Interviewer: The target is 4a-hydroxytetrahydrobiopterin dehydratase from Pseudomonadota: MDEQTASWREQGKPPMLFKRFAFGSYAQTRAFLDALAALSEETGQHPQNINFGTTYVNITLDAADGATLGEAERAFAARVNALAGSSG

The starting nanobody, numbered sequentially rather than by an antibody scheme, is: DVQLVESGGGLVQPGGSLRLSCAASGFTFSDYSMGWFRQAPGKEREFIGSIYGKYNMRFYAVSEKGRFTISRDNSKNTLYLQMNSLRPEDTAVYYCAATRRYLSLDFDYWGQGTLVTVSS

Modelled complex:
């Protein structure tokens, strides 16, 4: 079952959250990156690593204390999902 | 006055490695996104990636499949690009750039560039 765009996956050592977001065009990909930048500014939370292509964005969220993932990271992940899910 | 000066370019064989440096002055280094771009002959300038100084956030275009790594040394006001497994298509002038904007591809300050040639 390949649900890479549905939910975040816990992976790595120390653990981190990873998700690939797919889009239909570069314009949609760019709009998502702009919204993500605004969300980071609003919340003060910034993903450790972002990789992007023409139609996708891969996001990695690390644990704030370097050891365990907490509610802050999971809440941020849920808000990022909402940015990607607000389609017409 | 803002200055960005790249160094470390040169001729390298395919499969080789290079580390580029960018010495920054004239601004608070940790307040900026610092990025690398390249421009091959006859092509448009291409974003490689950036690191956001306040949060050490990495933002990469994925064309090189992880062969390039951006880092920085705040004690030396220096940005680095580690390039591994180099290929002839990596031949380009490499530019260091800076902006205050997060996740942006539009940069405000630019270095003069350093040439990397990957050839047998």
């Amino acid at each position: 079952m390949d649900e890479q765009t549905a939910s975040w996956r816990e992976q790595g050592k120390p653990p981190m959250l990873f998700k690939r977001f797919a889009f239909g065009s570069y314009a949609q990909t760019r709009a998502f990156l702009d919204a993500l930048a605004a969300l980071s500014e609003e919340t003060g939370q910034h993903p450790q690593n972002i990789n992007f292509g023409t139609t996708y964005v891969n996001i990695t969220l690390d644990a704030a204390d370097g050891a365990t993932l907490g509610e802050a990271e999971r809440a941020f992940a849920a808000r990022v999902n909402a940015l990607a899910g607000s389609s017409g | 006055d803002v200055q960005l000066v790249e160094s470390g370019g040169g001729l390298v064989q395919p499969g080789g490695s290079l580390r580029l440096s960018c010495a920054a002055s004239g601004f608070t280094f940790s307040d900026y996104s610092m990025g690398w771009f390249r421009q091959a002959p006859g092509k448009e300038r291409e974003f490689i990636g950036s690191i956001y100084g306040k949060y050490n956030m990495r933002f990469y275009a994925v064309s090189e499949k992880g062969r390039f790594t951006i880092s920085r040394d705040n004690s030396k006001n220096t940005l680095y690009l580690q390039m591994n497994s180099l290929r002839p298509e990596d031949t380009a002038v490499y530019y260091c750039a800076a902006t205050r904007r997060y996740l942006s591809l539009d940069f405000d300050y630019w270095g003069q560039g350093t040439l990397v040639t990957v050839s047998s």

Designer: Every structure and every effect on binding here is computed, not measured.

Interviewer: What does R58→H + Y102→N do to the binder in the first trial?

Designer: It makes a far poorer predicted binder. In the starting design, our reference, CDR2 residue R58 forms backbone hydrogen bonds with target Q48 and I50, while CDR3 residue Y102 rests against target A37, S40 and H46. The variant has no reliable pose, and neither mutation can be singled out.

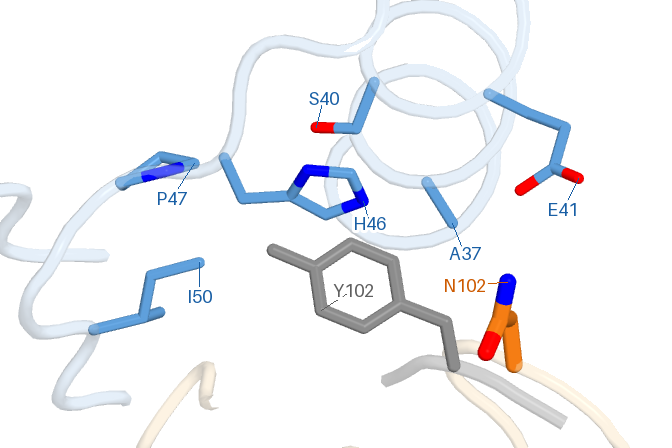
Y102→N is overlaid on the reference pose, with the old side chain gray, the new one orange and target residues, including A37, S40 and H46, blue. The close-ups each come from a single predicted structure, whose polar contacts are dashed; the text goes by what most predictions agree on, which may be fewer bonds.

Interviewer: How about M57→I in CDR2?

Designer: It is predicted to weaken binding greatly. Methionine lies against target P47, and isoleucine touches H46 and Q48 as well. The added contacts don't explain the loss, though a branched side chain may fit poorly beside the paired backbones.

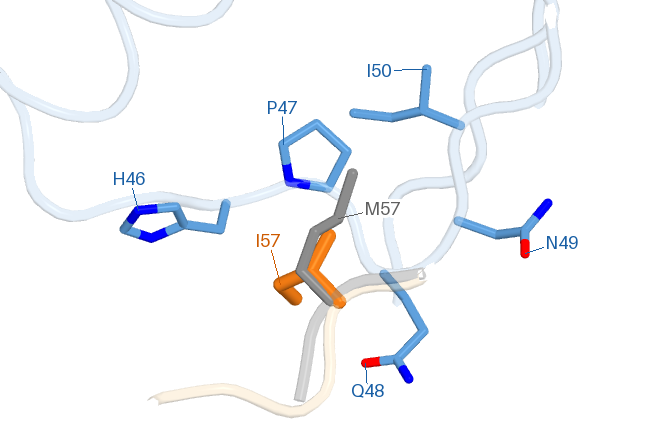
M57→I is shown with target H46, P47 and Q48.

Interviewer: And Y55→N, in the same loop?

Designer: The calculation strongly disfavors it. Tyrosine has no steady target contact, whereas the smaller, polar asparagine meets target H46. Why that should cost so much is unclear.

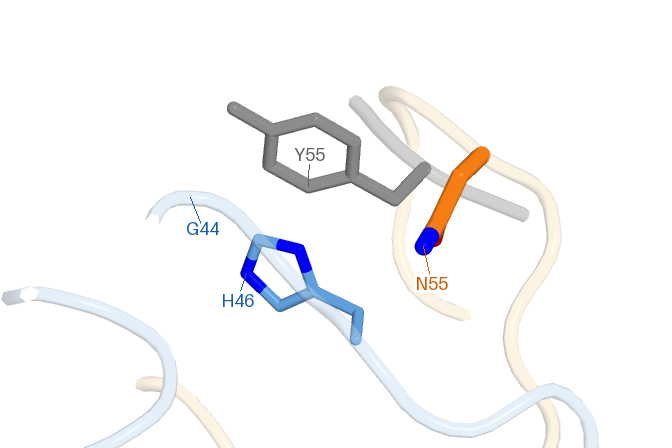
Y55→N appears beside target G44 and H46.

Interviewer: What happens with M57→F + F59→W?

Designer: The pair underperforms badly in silico. In the reference, M57 touches target P47, and CDR2 residue F59 sits on a hydrophobic patch of target L33, I50 and F52. The variant cannot be placed with confidence. Bulkier rings may crowd the site, but either mutation could be responsible.

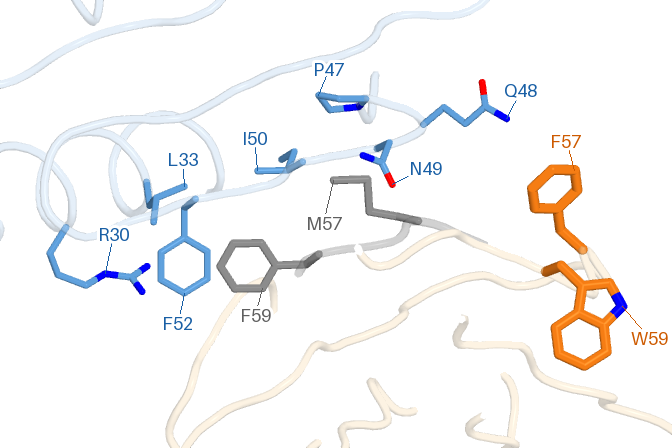
M57→F + F59→W is overlaid on the reference pose near target L33, P47, I50 and F52.

Interviewer: What about Y55→D?

Designer: It is a much poorer predicted binder. The negatively charged aspartate only grazes target Q48, and the pose shifts. Binder F47 gains contact with target G53, and binder S50 gains packing and a backbone hydrogen bond with target F52. However, binder Y52 leaves target H46, and R58 loses its backbone bonds to target Q48 and I50, which may outweigh those gains.

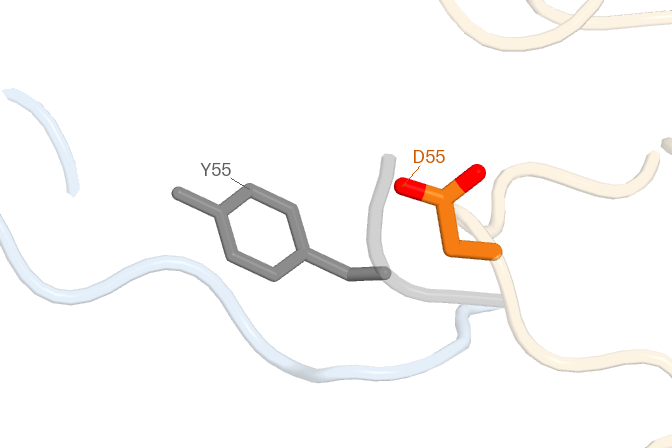
Y55→D is shown with the old binder laid onto the new pose.

Interviewer: How does Y55→F + L105→I fare?

Designer: It is predicted to weaken binding sharply. F55 picks up target H46 while binder Y52 loses it. In CDR3, isoleucine touches target F52 just as leucine does. The trial cannot separate the exchange at H46 from the altered shape at 105.

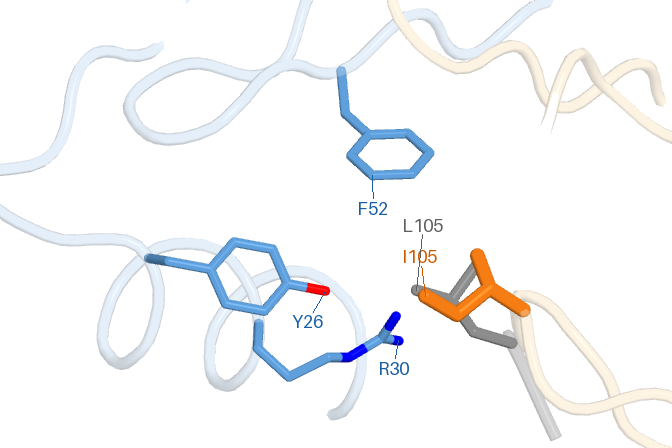
L105→I is shown with target Y26, R30 and F52.

Interviewer: And M57→S?

Designer: This is a better predicted binder, and it becomes the reference. Where methionine presses against target P47, serine just brushes H46, P47 and Q48. Given the isoleucine result, I infer that this target loop suits a small, polar neighbor better than a larger hydrophobic one.

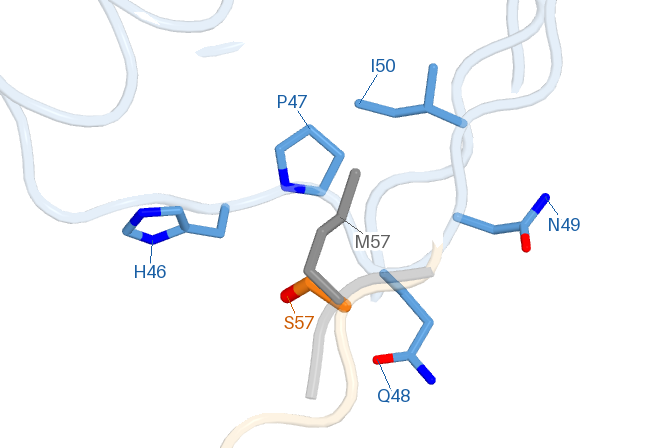
M57→S appears beside target H46, P47 and Q48.

Interviewer: What does R58→F + Y102→Q do?

Designer: It is heavily disfavored by the calculation. R58's backbone bonds and Y102's packing give way to an uncertain pose. As in the first trial, a positive charge at 58 and an aromatic ring at 102 disappear together, so their effects remain entangled.

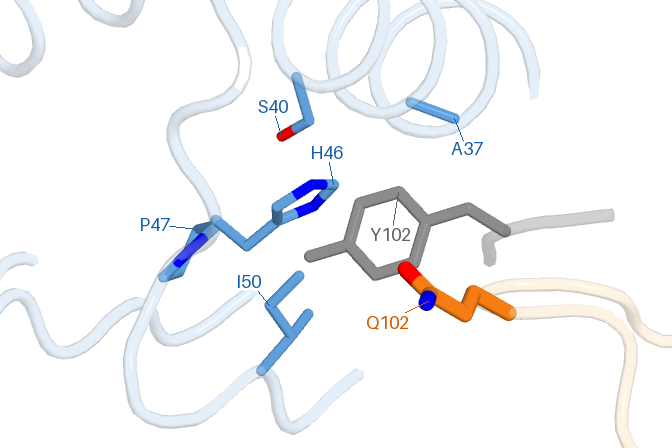
Y102→Q is shown with target A37, S40 and H46.

Interviewer: How about G53→S + Y102→F?

Designer: That variant is a far poorer predicted binder. CDR2 position 53 has no stable target contact before or after. Phenylalanine keeps tyrosine's contacts and adds target P47 and I50, so the contacts offer no explanation.

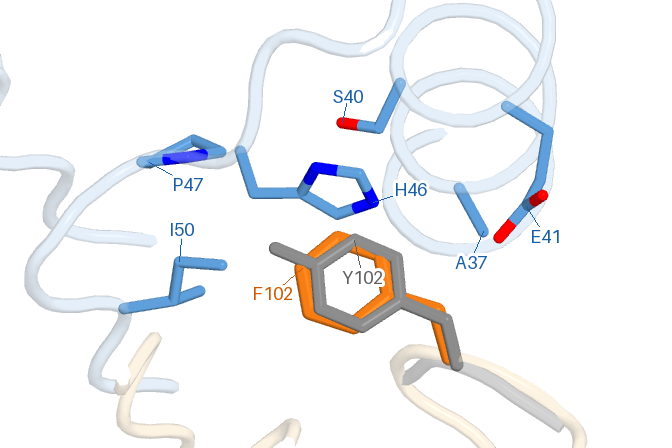
Y102→F is shown among target A37, S40, H46, P47 and I50.

Interviewer: What comes of Y52→M in CDR2?

Designer: It underperforms in silico. The binder's tyrosine leans on target H46, while the flexible methionine finds no lasting partner. Losing that contact may contribute, though one substitution cannot show that a ring is required.

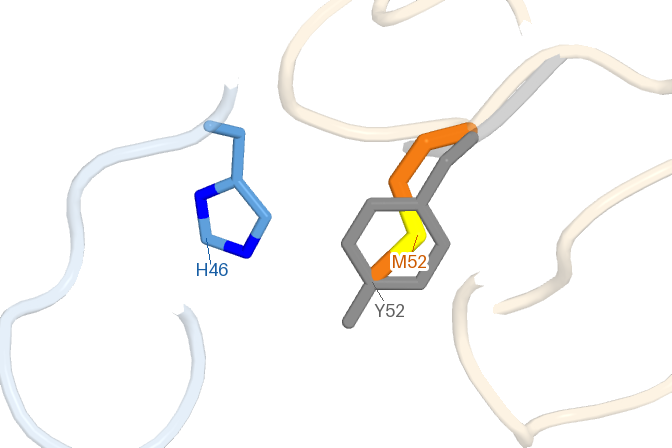
Y52→M appears with target H46.

Interviewer: And Y102→F alone?

Designer: Predicted binding is essentially unchanged, so the reference stays. The ring again adds target P47 and I50, and binder L103 gains target L33. Tyrosine's hydroxyl therefore seems dispensable. This also points to G53→S as the liability in the earlier pair, perhaps because the loop needs glycine's backbone freedom.

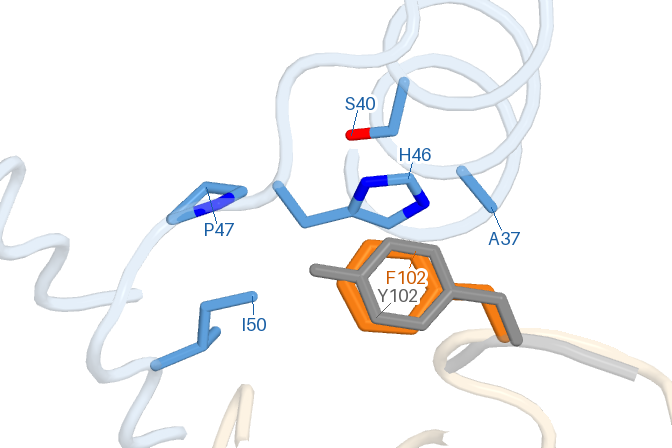
Y102→F is drawn with target A37, S40, H46, P47 and I50.

Interviewer: What happens with Y52→T + Y55→G?

Designer: The pair is predicted to strengthen binding, and it joins S57 in the new reference. Binder Y52's contact with target H46 goes, and neither new residue touches the target steadily, so contacts don't account for the gain. Shedding two large rings might let CDR2 settle more comfortably, but neither mutation earns the credit alone.

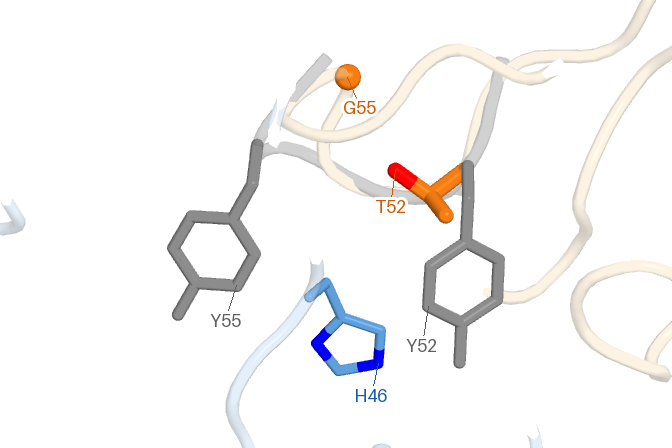
Y52→T + Y55→G is shown with target H46.

Interviewer: How does Y102→V fare?

Designer: It underperforms by a wide margin in silico. Valine keeps target H46 but loses A37 and S40, while binder S57 gains contact with H46. Since phenylalanine is tolerated, valine is probably too short to bridge the target's loop and helix.

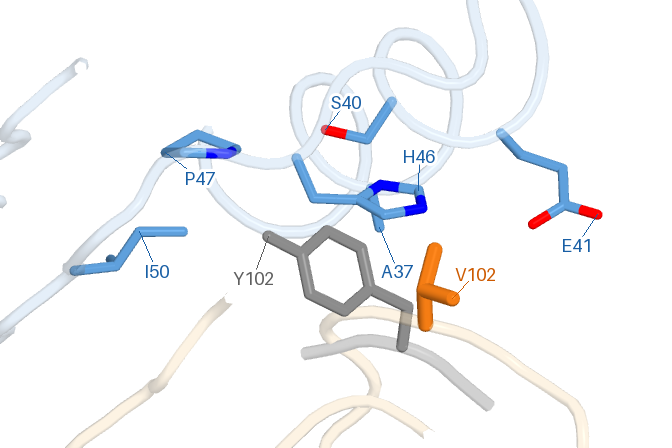
Y102→V appears near target A37, S40 and H46.

Interviewer: What about N56→F in CDR2?

Designer: The calculation strongly disfavors it. Asparagine only skims target H46, P47 and Q48, and with phenylalanine no dependable pose emerges. There may be too little room for a ring, or asparagine may support the binder loop's shape.

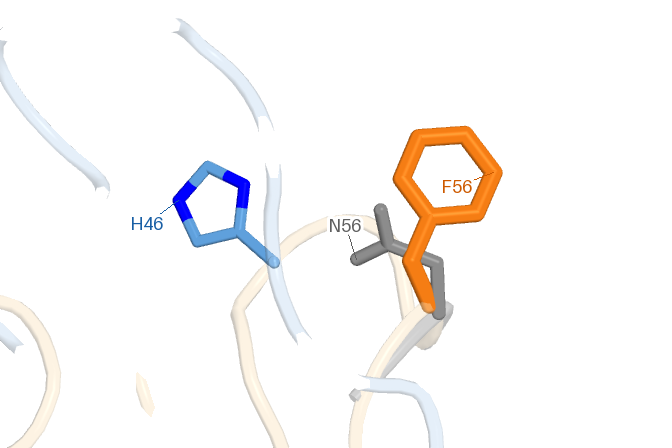
N56→F is overlaid on the reference pose beside target H46.

Interviewer: And Y102→F on the current reference?

Designer: It is again about neutral in silico, and tyrosine stays. Phenylalanine adds target P47 and I50, and binder L103 reaches target L33, as before. Extra contacts need not mean stronger predicted binding.

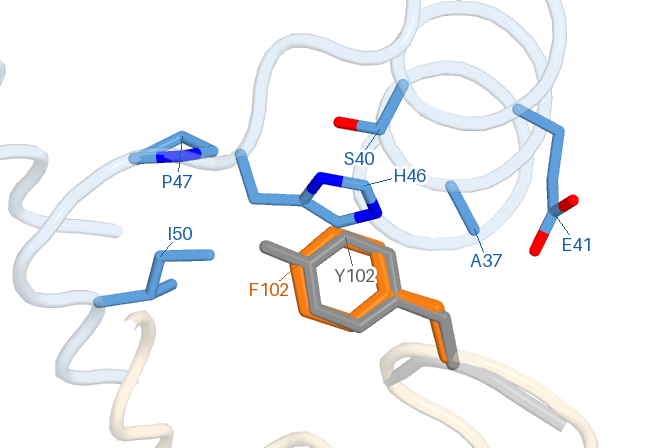
Y102→F appears among target A37, S40, H46, P47 and I50.

Interviewer: What does S57→I + F59→I do?

Designer: It gives a much poorer predicted binder. In this reference, S57 hydrogen-bonds to the backbone of target P47, and F59 covers target L33, I50 and F52. The variant's pose is unresolved, but isoleucine offers neither a hydroxyl nor a ring. Its earlier showing at 57 makes that mutation suspect without clearing the other.

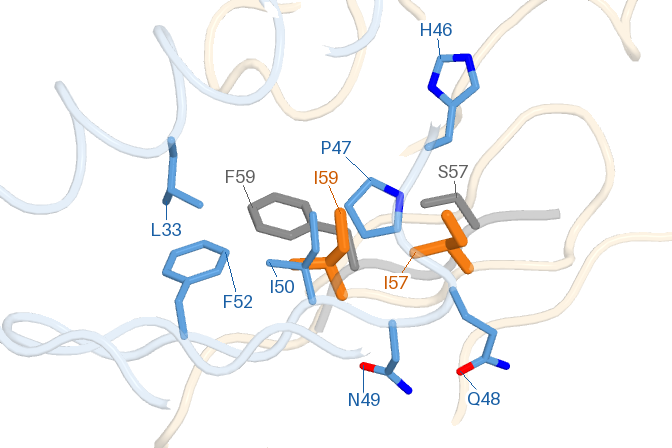
S57→I + F59→I is shown with target L33, P47, I50 and F52.

Interviewer: How about L103→H + L105→E in CDR3?

Designer: Together they are predicted to weaken binding severely. L103 nestles against target L36, A37 and I50, with its backbone hydrogen-bonded to target R30, while L105 lightly contacts target Y26, R30 and F52. The variant has no trustworthy pose. Polar or charged groups plausibly suit this largely hydrophobic surface poorly, although their separate effects are unknown.

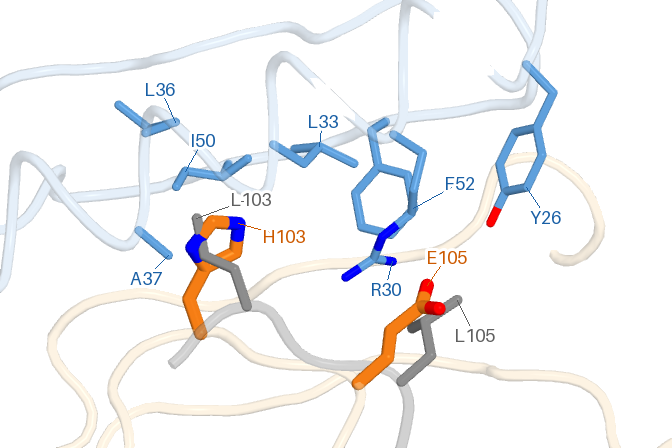
L103→H + L105→E is drawn with target Y26, R30, L36, A37, I50 and F52.

Interviewer: And S57→T + Y102→W?

Designer: The pair is heavily disfavored by the calculation. Threonine keeps the hydrogen bond to target P47 and adds packing against P47 and I50. Tryptophan retains tyrosine's contacts, reaches target I50 and hydrogen-bonds to the backbone of target A37. These contacts don't explain the drop, though extra bulk at either position might strain the fit.

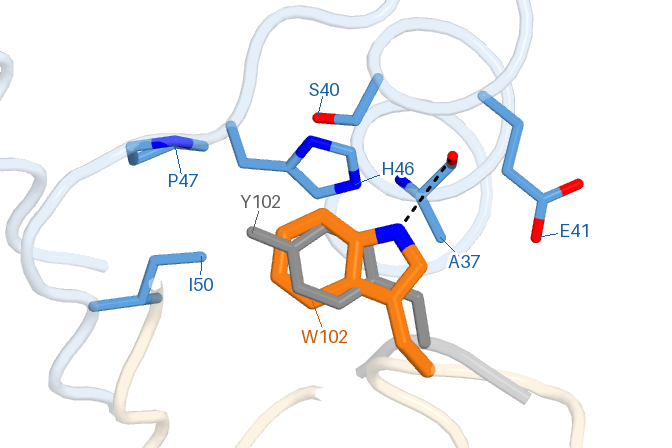
Y102→W is shown with target A37, S40, H46 and I50.

Interviewer: Which design ranks highest overall?

Designer: The one carrying Y52→T + Y55→G + M57→S, a far better predicted binder than the start, with a confidently modelled interface: DVQLVESGGGLVQPGGSLRLSCAASGFTFSDYSMGWFRQAPGKEREFIGSITGKGNSRFYAVSEKGRFTISRDNSKNTLYLQMNSLRPEDTAVYYCAATRRYLSLDFDYWGQGTLVTVSS

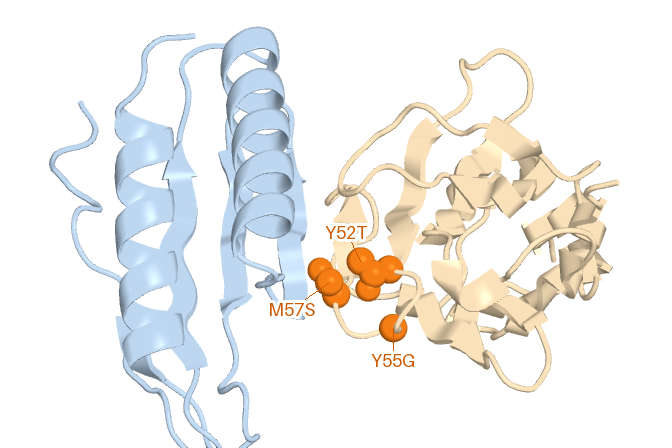
The whole complex shows the target in pale blue and the binder in pale orange, with side chains that differ from the start as orange spheres.

Interviewer: What does this target want from a binder?

Designer: The predictions favor backbone pairing along the target's strand, with binder R58, Y60 and V62 bonding to target Q48, I50 and F52. Hydrophobic side chains surround that pairing: framework F47, A61 and V62 meet target F52, and binder F59 covers target L33, I50 and F52. The framework's role rests on modelled contacts alone.

In CDR3, the calculation favors tyrosine or phenylalanine at 102, spanning target A37, S40 and H46, and the best design keeps leucines at 103 and 105. In CDR2, it favors a small serine at 57 that can bond to target P47, threonine at 52 together with glycine at 55, and retaining G53 and N56.

The predictions argue against methionine at binder position 52, asparagine or aspartate at 55, phenylalanine at 56, isoleucine at 57 and valine at 102. Mutations at 58, 59, 103 and 105 are disfavored too, but appear only in pairs, so those warnings are less specific. Around the target's H46 and P47 loop, fit appears to matter more than added contact.